Mutations in a nanobody modelled against a DUF493 domain-containing protein

A tyrosine on a helix, within reach of two nanobody loops, is the most distinctive residue of this site on a DUF493 domain-containing protein from Gammaproteobacteria. All structures and binding effects described here were computed by structure prediction and are plausible estimates, with no measurement behind them.

Target sequence: MHLNEELWEFPCEFPLKVMGPSEAPLQTIFGAIINKYLPEFDPSTLGIKKSRTGKHQSVTATLWVTDKKQVLGLYEDLAAHQENSSDISLVL

Starting nanobody, numbered sequentially along the chain: QVQLVESGGGLVQAGGSLRLACIASGRTSILQVMAWFRQAPGKEREFVAAIVLEVGAAYYGESVKGRFTISRDNAKNTVYLQMNRLKPEDTAVYFCAAQRNLLPALAFPENYDFWGQGTQVTVSS

Modelled complex:
């Protein structure tokens, strides 16, 4: 994704994708992290896709963020989850 | 103006360790993310690791997760890449990169505004 050359300004759309094993409760984990910072976000709207082999899944959200602190919090919590479990293998 | 200078590359045996450093200078207060990418001959640049400087959140490419650790020392405007259990396939030029914005898709090189010149890492079998 390529944003315009001007400074990043809020509010804005923020696309975010997480990947992990197909057996992980990835939608639940990602939805809970998002709801911590965006309480009205509906996790049932998350887009889920499986890899060609079915061993991995990706979950995609396009978030409406209004503050830099929301983005920092999302990144911090996703990194902590990636570090402490095998449920999130990659954040995009 | 921001300048990035990498150091710490070299030749190491498989199974060994190296620690890379990237020192940022100039208007470093505008930087939000610093990252490492690598490029082997004939291949595209591959994401290695990124760190969100304000909160220290770290991210890794799948091929290095568990072996490499990115860290920061904001007082020194420096990020480090500790590389353990090195394999011959880790041989590449390692580039430090930085971005001014908290852009999504931290693994995409086109989202980074500033780049170092690279440091060679060679892992012999």
């Amino acid at each position: 994704m390529h944003l315009n050359e001007e400074l990043w300004e809020f509010p804005c759309e923020f696309p975010l994708k997480v990947m992990g094993p197909s057996e992980a409760p990835l939608q639940t984990i990602f939805g809970a992290i998002i709801n911590k910072y965006l309480p009205e976000f509906d996790p049932s709207t998350l887009g889920i896709k499986k890899s060609r082999t079915g061993k991995h899944q990706s979950v995609t959200a396009t978030l409406w963020v209004t503050d830099k602190k929301q983005v920092l919090g999302l990144y911090e919590d996703l990194a902590a989850h990636q570090e402490n479990s095998s449920d999130i293998s990659l954040v995009l | 103006q921001v300048q990035l200078v990498e150091s710490g590359g070299g030749l190491v045996q498989a199974g060994g360790s190296l620690r890379l450093a990237c020192i940022a200078s100039g208007r470093t207060s505008i930087l939000q993310v610093m990252a490492w990418f690598r490029q082997a001959p004939g291949k595209e640049r591959e994401f290695v690791a990124a760190i969100v400087l304000e909160v220290g959140a770290a991210y890794y490419g799948e091929s290095v997760k568990g072996r490499f650790t990115i860290s920061r020392d904001n007082a020194k405007n420096t990020v480090y890449l500790q590389m353990n259990r090195l394999k011959p396939e880790d041989t590449a030029v390692y580039f430090c990169a930085a971005q001014r914005n908290l852009l999504p898709a931290l693994a995409f090189p086109e989202n980074y505004d500033f780049w170092g010149q690279g440091t060679q890492v060679t892992v012999s079998s």

In the starting model, that tyrosine, target Tyr75, met Val52 and Tyr59 of the nanobody's CDR2 and Leu103 and Leu106 of its CDR3. Nearby, target Lys68 was engaged by nanobody Gln32, Glu54 and Leu102. CDR3 also reached target Trp8, Phe14 and Pro15, while framework Lys65 contacted target Gln82 and Ile88. Each mutant was made from the current lead, initially this design, and compared with it. All mutations were in the nanobody.

(1) E54S ranked far worse than the starting design. Glu54, in CDR2, had formed a salt bridge with target Lys68 and rested against target Leu72. With serine, the complex could not be modelled with confidence. Serine is short and uncharged, so it probably could neither reach and pair with the lysine nor cover the leucine.

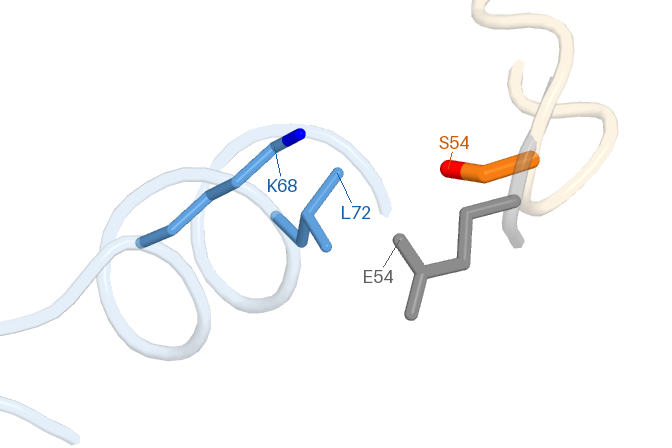
E54S beside target Lys68 and Leu72, with the old side chain in gray, the new one in orange and target residues in blue. In every panel, a dashed line is a polar contact in that particular model; only those that persist from model to model count as bonds in the text.

(2) A58K+L103N was predicted to weaken binding greatly, and no reliable pose emerged. Ala58, in CDR2, had only grazed target Ala79 and Gln82, while the backbone of Leu103, in CDR3, had hydrogen-bonded to target Tyr75. A long, charged lysine may have fitted poorly at the first position, or a polar asparagine at the second. Their effects could not be separated.

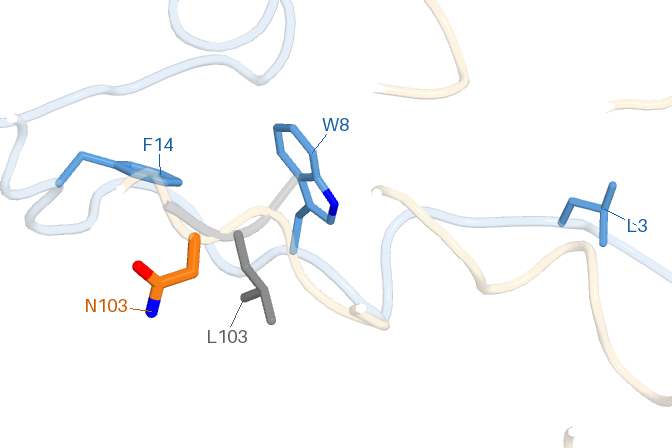
L103N with target Leu3, Trp8 and Phe14.

(3) L103I+A105S scored above the starting design and became the current lead. In CDR3, Ile103 only brushed target Trp8 and Tyr75, and the backbone hydrogen bond to Tyr75 passed from position 103 to nanobody Leu102. Ser105 settled against target Leu92, which alanine had scarcely reached. Framework Lys65 lost its contacts with target Gln82 and Ile88. The pair seemed to reseat the loop favorably, although this mutant alone could not show which mutation was responsible.

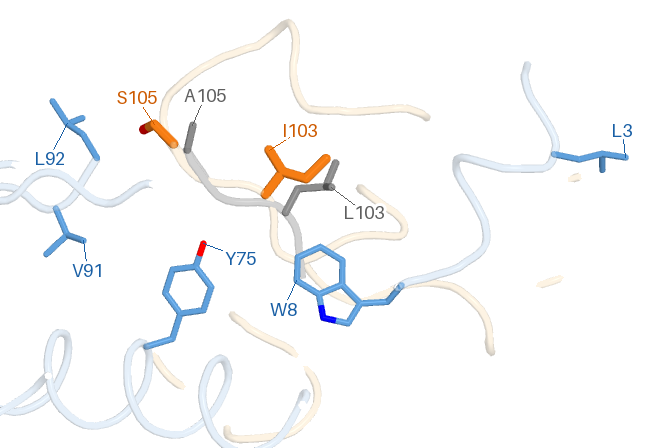
L103I+A105S with target Leu3, Trp8, Tyr75, Val91 and Leu92.

(4) P104G ranked far below the current lead. Pro104, in CDR3, had lain against target Phe14, Pro15 and Leu16. Glycine gave up those contacts and the pose shifted, with new hydrogen bonds from the Gly104 backbone to target Tyr75 and from nanobody Lys65 to the backbone of target Ile88. Proline restrains a backbone whereas glycine frees it, so the loop probably lost shape as well as nonpolar surface.

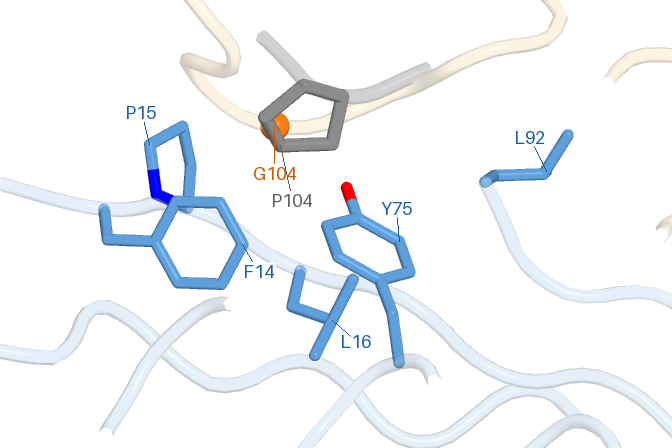
P104G with target Phe14, Pro15, Leu16, Tyr75 and Leu92.

(5) L102R was predicted to impair binding severely. Leu102, in CDR3, had nestled among target Trp8, Lys68, Val71, Leu72 and Tyr75, while its backbone bonded to Tyr75. The arginine mutant could not be placed reliably. A positive charge was presumably ill suited to this largely hydrophobic patch, particularly next to the target's lysine.

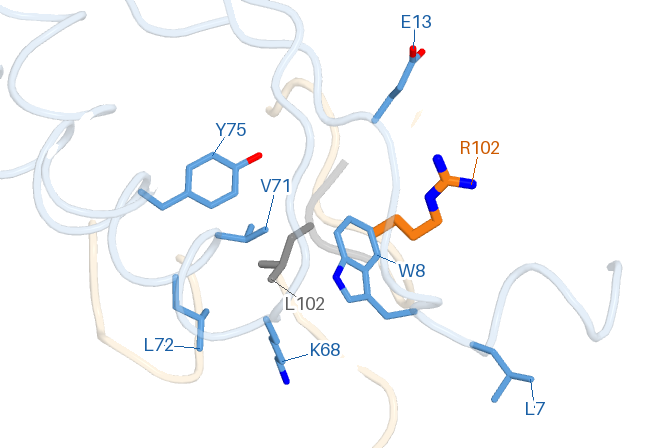
L102R, laid onto the earlier design's pose, with target Leu7, Trp8, Glu13, Lys68, Val71, Leu72 and Tyr75.

(6) Y59N scored far below the current lead, and its binding mode was uncertain. Tyr59, in CDR2, had covered target Tyr75, Ala79 and Val91 and hydrogen-bonded to the backbone of Tyr75 and Ala79. Asparagine can also form hydrogen bonds, but it is short and polar, and probably left this nonpolar surface poorly covered.

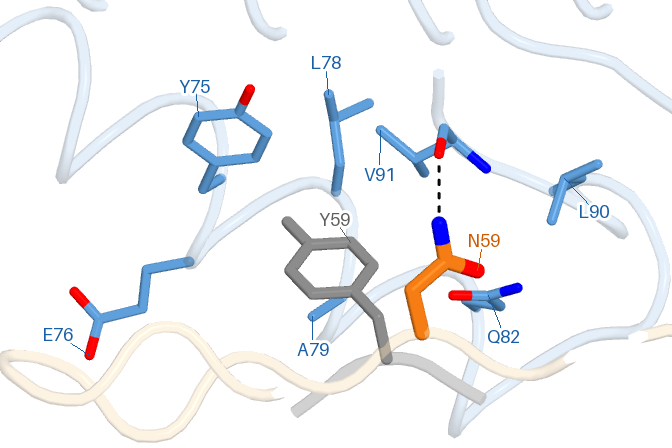
Y59N with target Tyr75, Glu76, Leu78, Ala79, Gln82, Leu90 and Val91.

(7) With V55R, the design ranked far worse. Val55, in CDR2, had sat against target Glu76. Although arginine could in principle pair with that glutamate, the prediction gave no dependable complex. The position may lie too close to the target helix to accommodate a long side chain, whatever its charge.

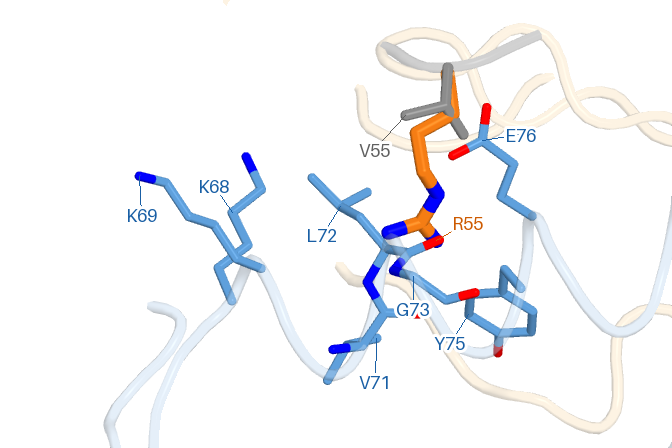
V55R, laid onto the earlier design's pose, with target Lys68, Lys69, Val71, Leu72, Gly73, Tyr75 and Glu76.

(8) S105A, which restored the original CDR3 residue while keeping Ile103, was predicted to weaken binding sharply. Contact with target Leu92 became marginal, and nanobody Leu102 lost its backbone hydrogen bond to target Tyr75. Serine therefore mattered in the Ile103 background. Its hydroxyl may have helped to set the loop's conformation, although no hydrogen bond from it to the target was seen.

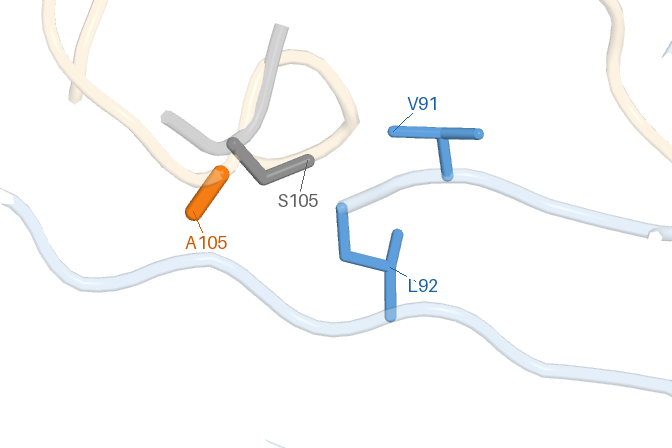
S105A with target Val91 and Leu92.

(9) R27E ranked about level with the current lead and was not kept. Neither arginine nor glutamate at this CDR1 position made a persistent contact with the target, which probably explains why reversing the charge mattered so little. The hydrogen bond from nanobody Lys65 to the backbone of target Ile88 reappeared without evident benefit.

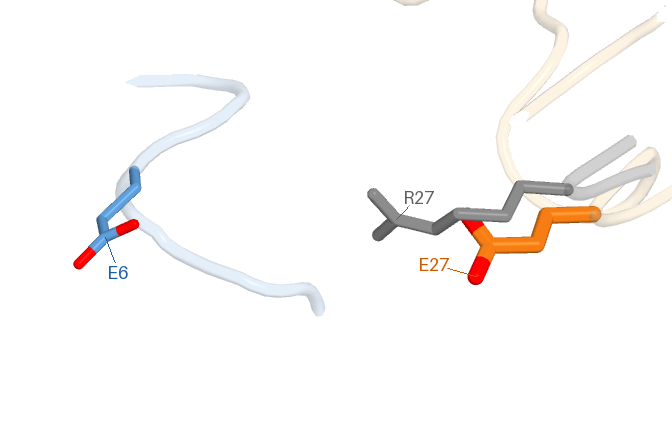
R27E with target Glu6.

(10) Y59L was predicted to strengthen binding substantially and was carried forward. Leucine kept the CDR2 contacts with target Tyr75, Ala79 and Val91 but gave up the tyrosine's hydrogen bonds. Nanobody Ala57 now lay against target Tyr75 and Glu76, and the backbone of framework Tyr60 bonded to target Gln82, while nanobody Leu102 lost contact with target Leu72. Taken with Y59N, this suggested that position 59 needed hydrophobic coverage more than hydrogen bonding. The more compact leucine may have let its neighbors approach the helix more closely.

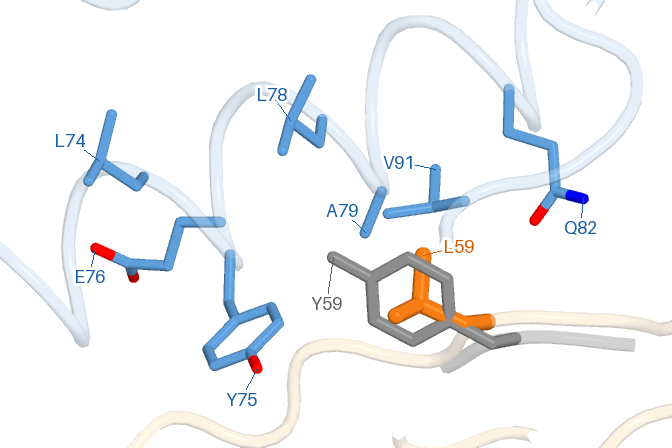
Y59L with target Leu74, Tyr75, Glu76, Leu78, Ala79, Gln82 and Val91.

(11) N101I scored below the current lead. Asn101, in CDR3, had made only glancing contact with target Glu6, Leu7 and Trp8, whereas isoleucine pressed against Leu7 and Trp8. Nanobody Lys65 regained its bond to target Ile88, but neighboring Leu102 lost its backbone bond to target Tyr75. The added hydrophobic contact may have come at the cost of the loop's alignment.

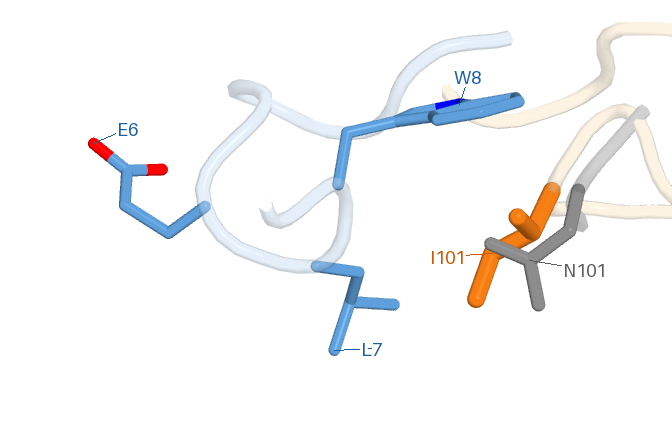
N101I with target Glu6, Leu7 and Trp8.

(12) R27V+L102W ranked worse than the current lead. In this lead, Arg27 of CDR1 had rested on target Leu3, a contact that valine did not keep. In CDR3, Trp102 still met target Trp8, Val71 and Tyr75, but lacked the leucine's contact with Lys68 and its backbone bond to Tyr75. The earlier tolerance of R27E made the bulky tryptophan the likelier cause, but neither mutation was tested alone.

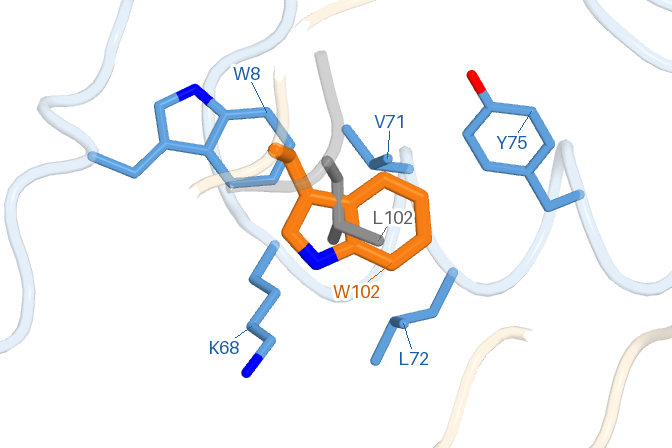
L102W with target Trp8, Lys68, Val71, Leu72 and Tyr75.

(13) V55W was predicted to impair binding greatly and yielded no trustworthy pose. Val55 had by now fitted against both Leu72 and Glu76 of the target. Arginine and tryptophan differ in chemistry but are both large, so their similar outcomes pointed to limited room between CDR2 and the helix.

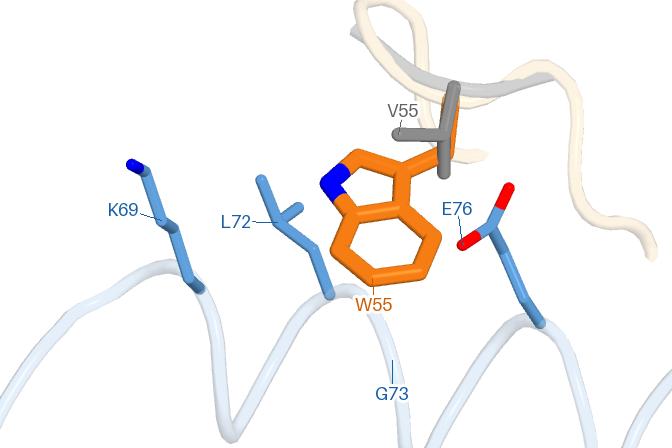
V55W, laid onto the earlier design's pose, with target Lys69, Leu72, Gly73 and Glu76.

(14) A58L scored below the current lead. Like alanine, leucine at this CDR2 position only skimmed target Ala79 and Gln82. Elsewhere in the nanobody, Ala57 lost its contacts with target Tyr75 and Glu76, and Leu102 regained target Leu72 but lost its backbone bond to Tyr75. The extra bulk apparently disturbed the fit without adding useful contact of its own.

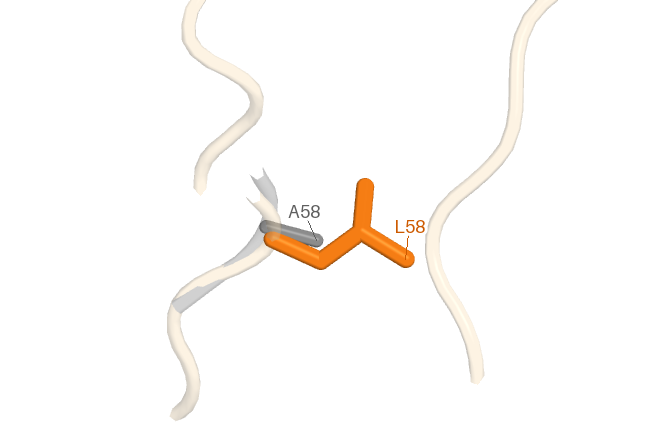
Close-up of A58L, with no target residue near enough to be drawn.

(15) For S105V, the ranking was far worse. Valine still lay against target Leu92, but nanobody Leu102 lost both its packing and its backbone bond with target Tyr75, while gaining contact with target Leu72. Nanobody Val55 lost its own contact with Leu72. Because alanine and valine both fared poorly, the serine's polar hydroxyl seemed more important than merely touching Leu92.

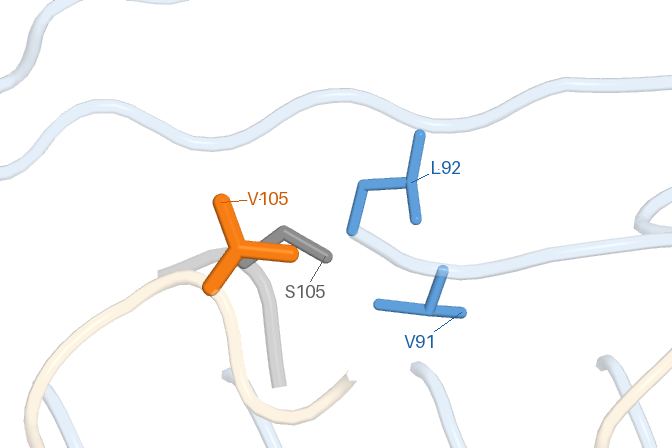
S105V with target Val91 and Leu92.

(16) Q99R was predicted to improve binding and became the current lead. Gln99, in CDR3, had made no lasting contact, and arginine only just reached target Tyr75. The rest of the loop changed more: Ile103 gained target Phe14 and Val71, Leu102 exchanged target Trp8 for Leu72, and Pro104 drew away from target Phe14 and Pro15. The benefit was probably indirect, through repositioning of CDR3, since the arginine's own contact did not explain it.

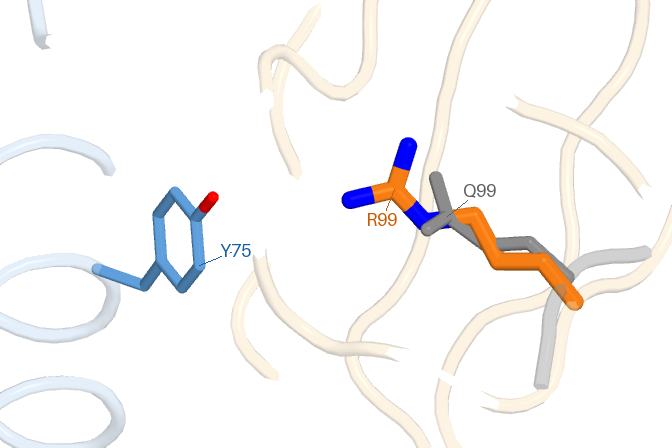
Q99R with target Tyr75.

(17) I30Q scored about the same as the current lead and was not adopted. Neither side chain at this CDR1 position engaged the target consistently, so exchanging a hydrophobic residue for a polar one presumably left the interface much as it was.

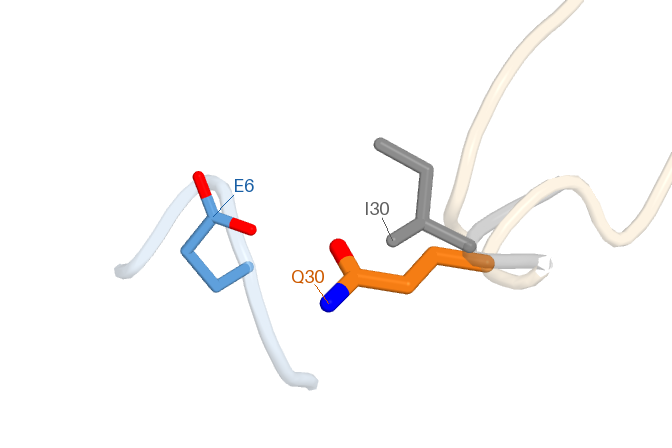
I30Q with target Glu6.

The best design overall was the lead from mutant 16, carrying Y59L+Q99R+L103I+A105S. It ranked far better than the starting design, and its interface was predicted with confidence.

Final nanobody: QVQLVESGGGLVQAGGSLRLACIASGRTSILQVMAWFRQAPGKEREFVAAIVLEVGAALYGESVKGRFTISRDNAKNTVYLQMNRLKPEDTAVYFCAARRNLIPSLAFPENYDFWGQGTQVTVSS

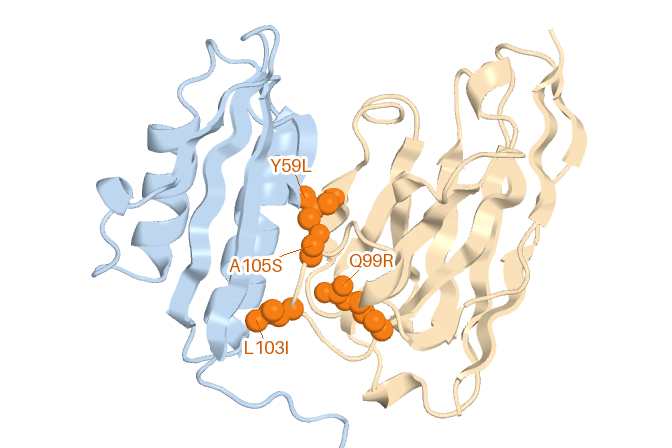
The final complex, with the target in pale blue, the nanobody in pale orange and side chains that differ from the start as orange spheres.

Overall, the predictions favored close hydrophobic coverage of the target helix around Tyr75, with charge pairing at Lys68. In CDR2, they favored an acidic Glu54 opposite target Lys68, a compact Val55 against target Leu72 and Glu76, a small Ala58, and an aliphatic Leu59 over target Tyr75, Ala79 and Val91. In CDR3, they favored Leu102 against target Lys68, Val71 and Leu72, with its backbone bonded to Tyr75. That bond was absent from several lower-ranked mutants. A rigid Pro104, a small polar Ser105 beside target Leu92, and Arg99 were also preferred, the proline and arginine probably for their effect on loop shape.

Other contacts in the final model were not tested individually. Nanobody Ile103 met target Trp8, Phe14 and Val71; nanobody Val52, Ala57 and Leu106 surrounded target Tyr75; and nanobody Gln32 bonded to target Lys68. Nanobody Phe108 lay against target Leu92, and framework Tyr60, Glu62 and Lys65 supplied hydrogen bonds along the target's Gln82 to Ser89 stretch.

The predictions disfavored removing the charge at nanobody position 54, enlarging 55 or 58, and placing asparagine at 59, isoleucine at 101, arginine and possibly tryptophan at 102, glycine at 104, or a nonpolar residue at 105. Single mutations at CDR1 positions 27 and 30 made little predicted difference.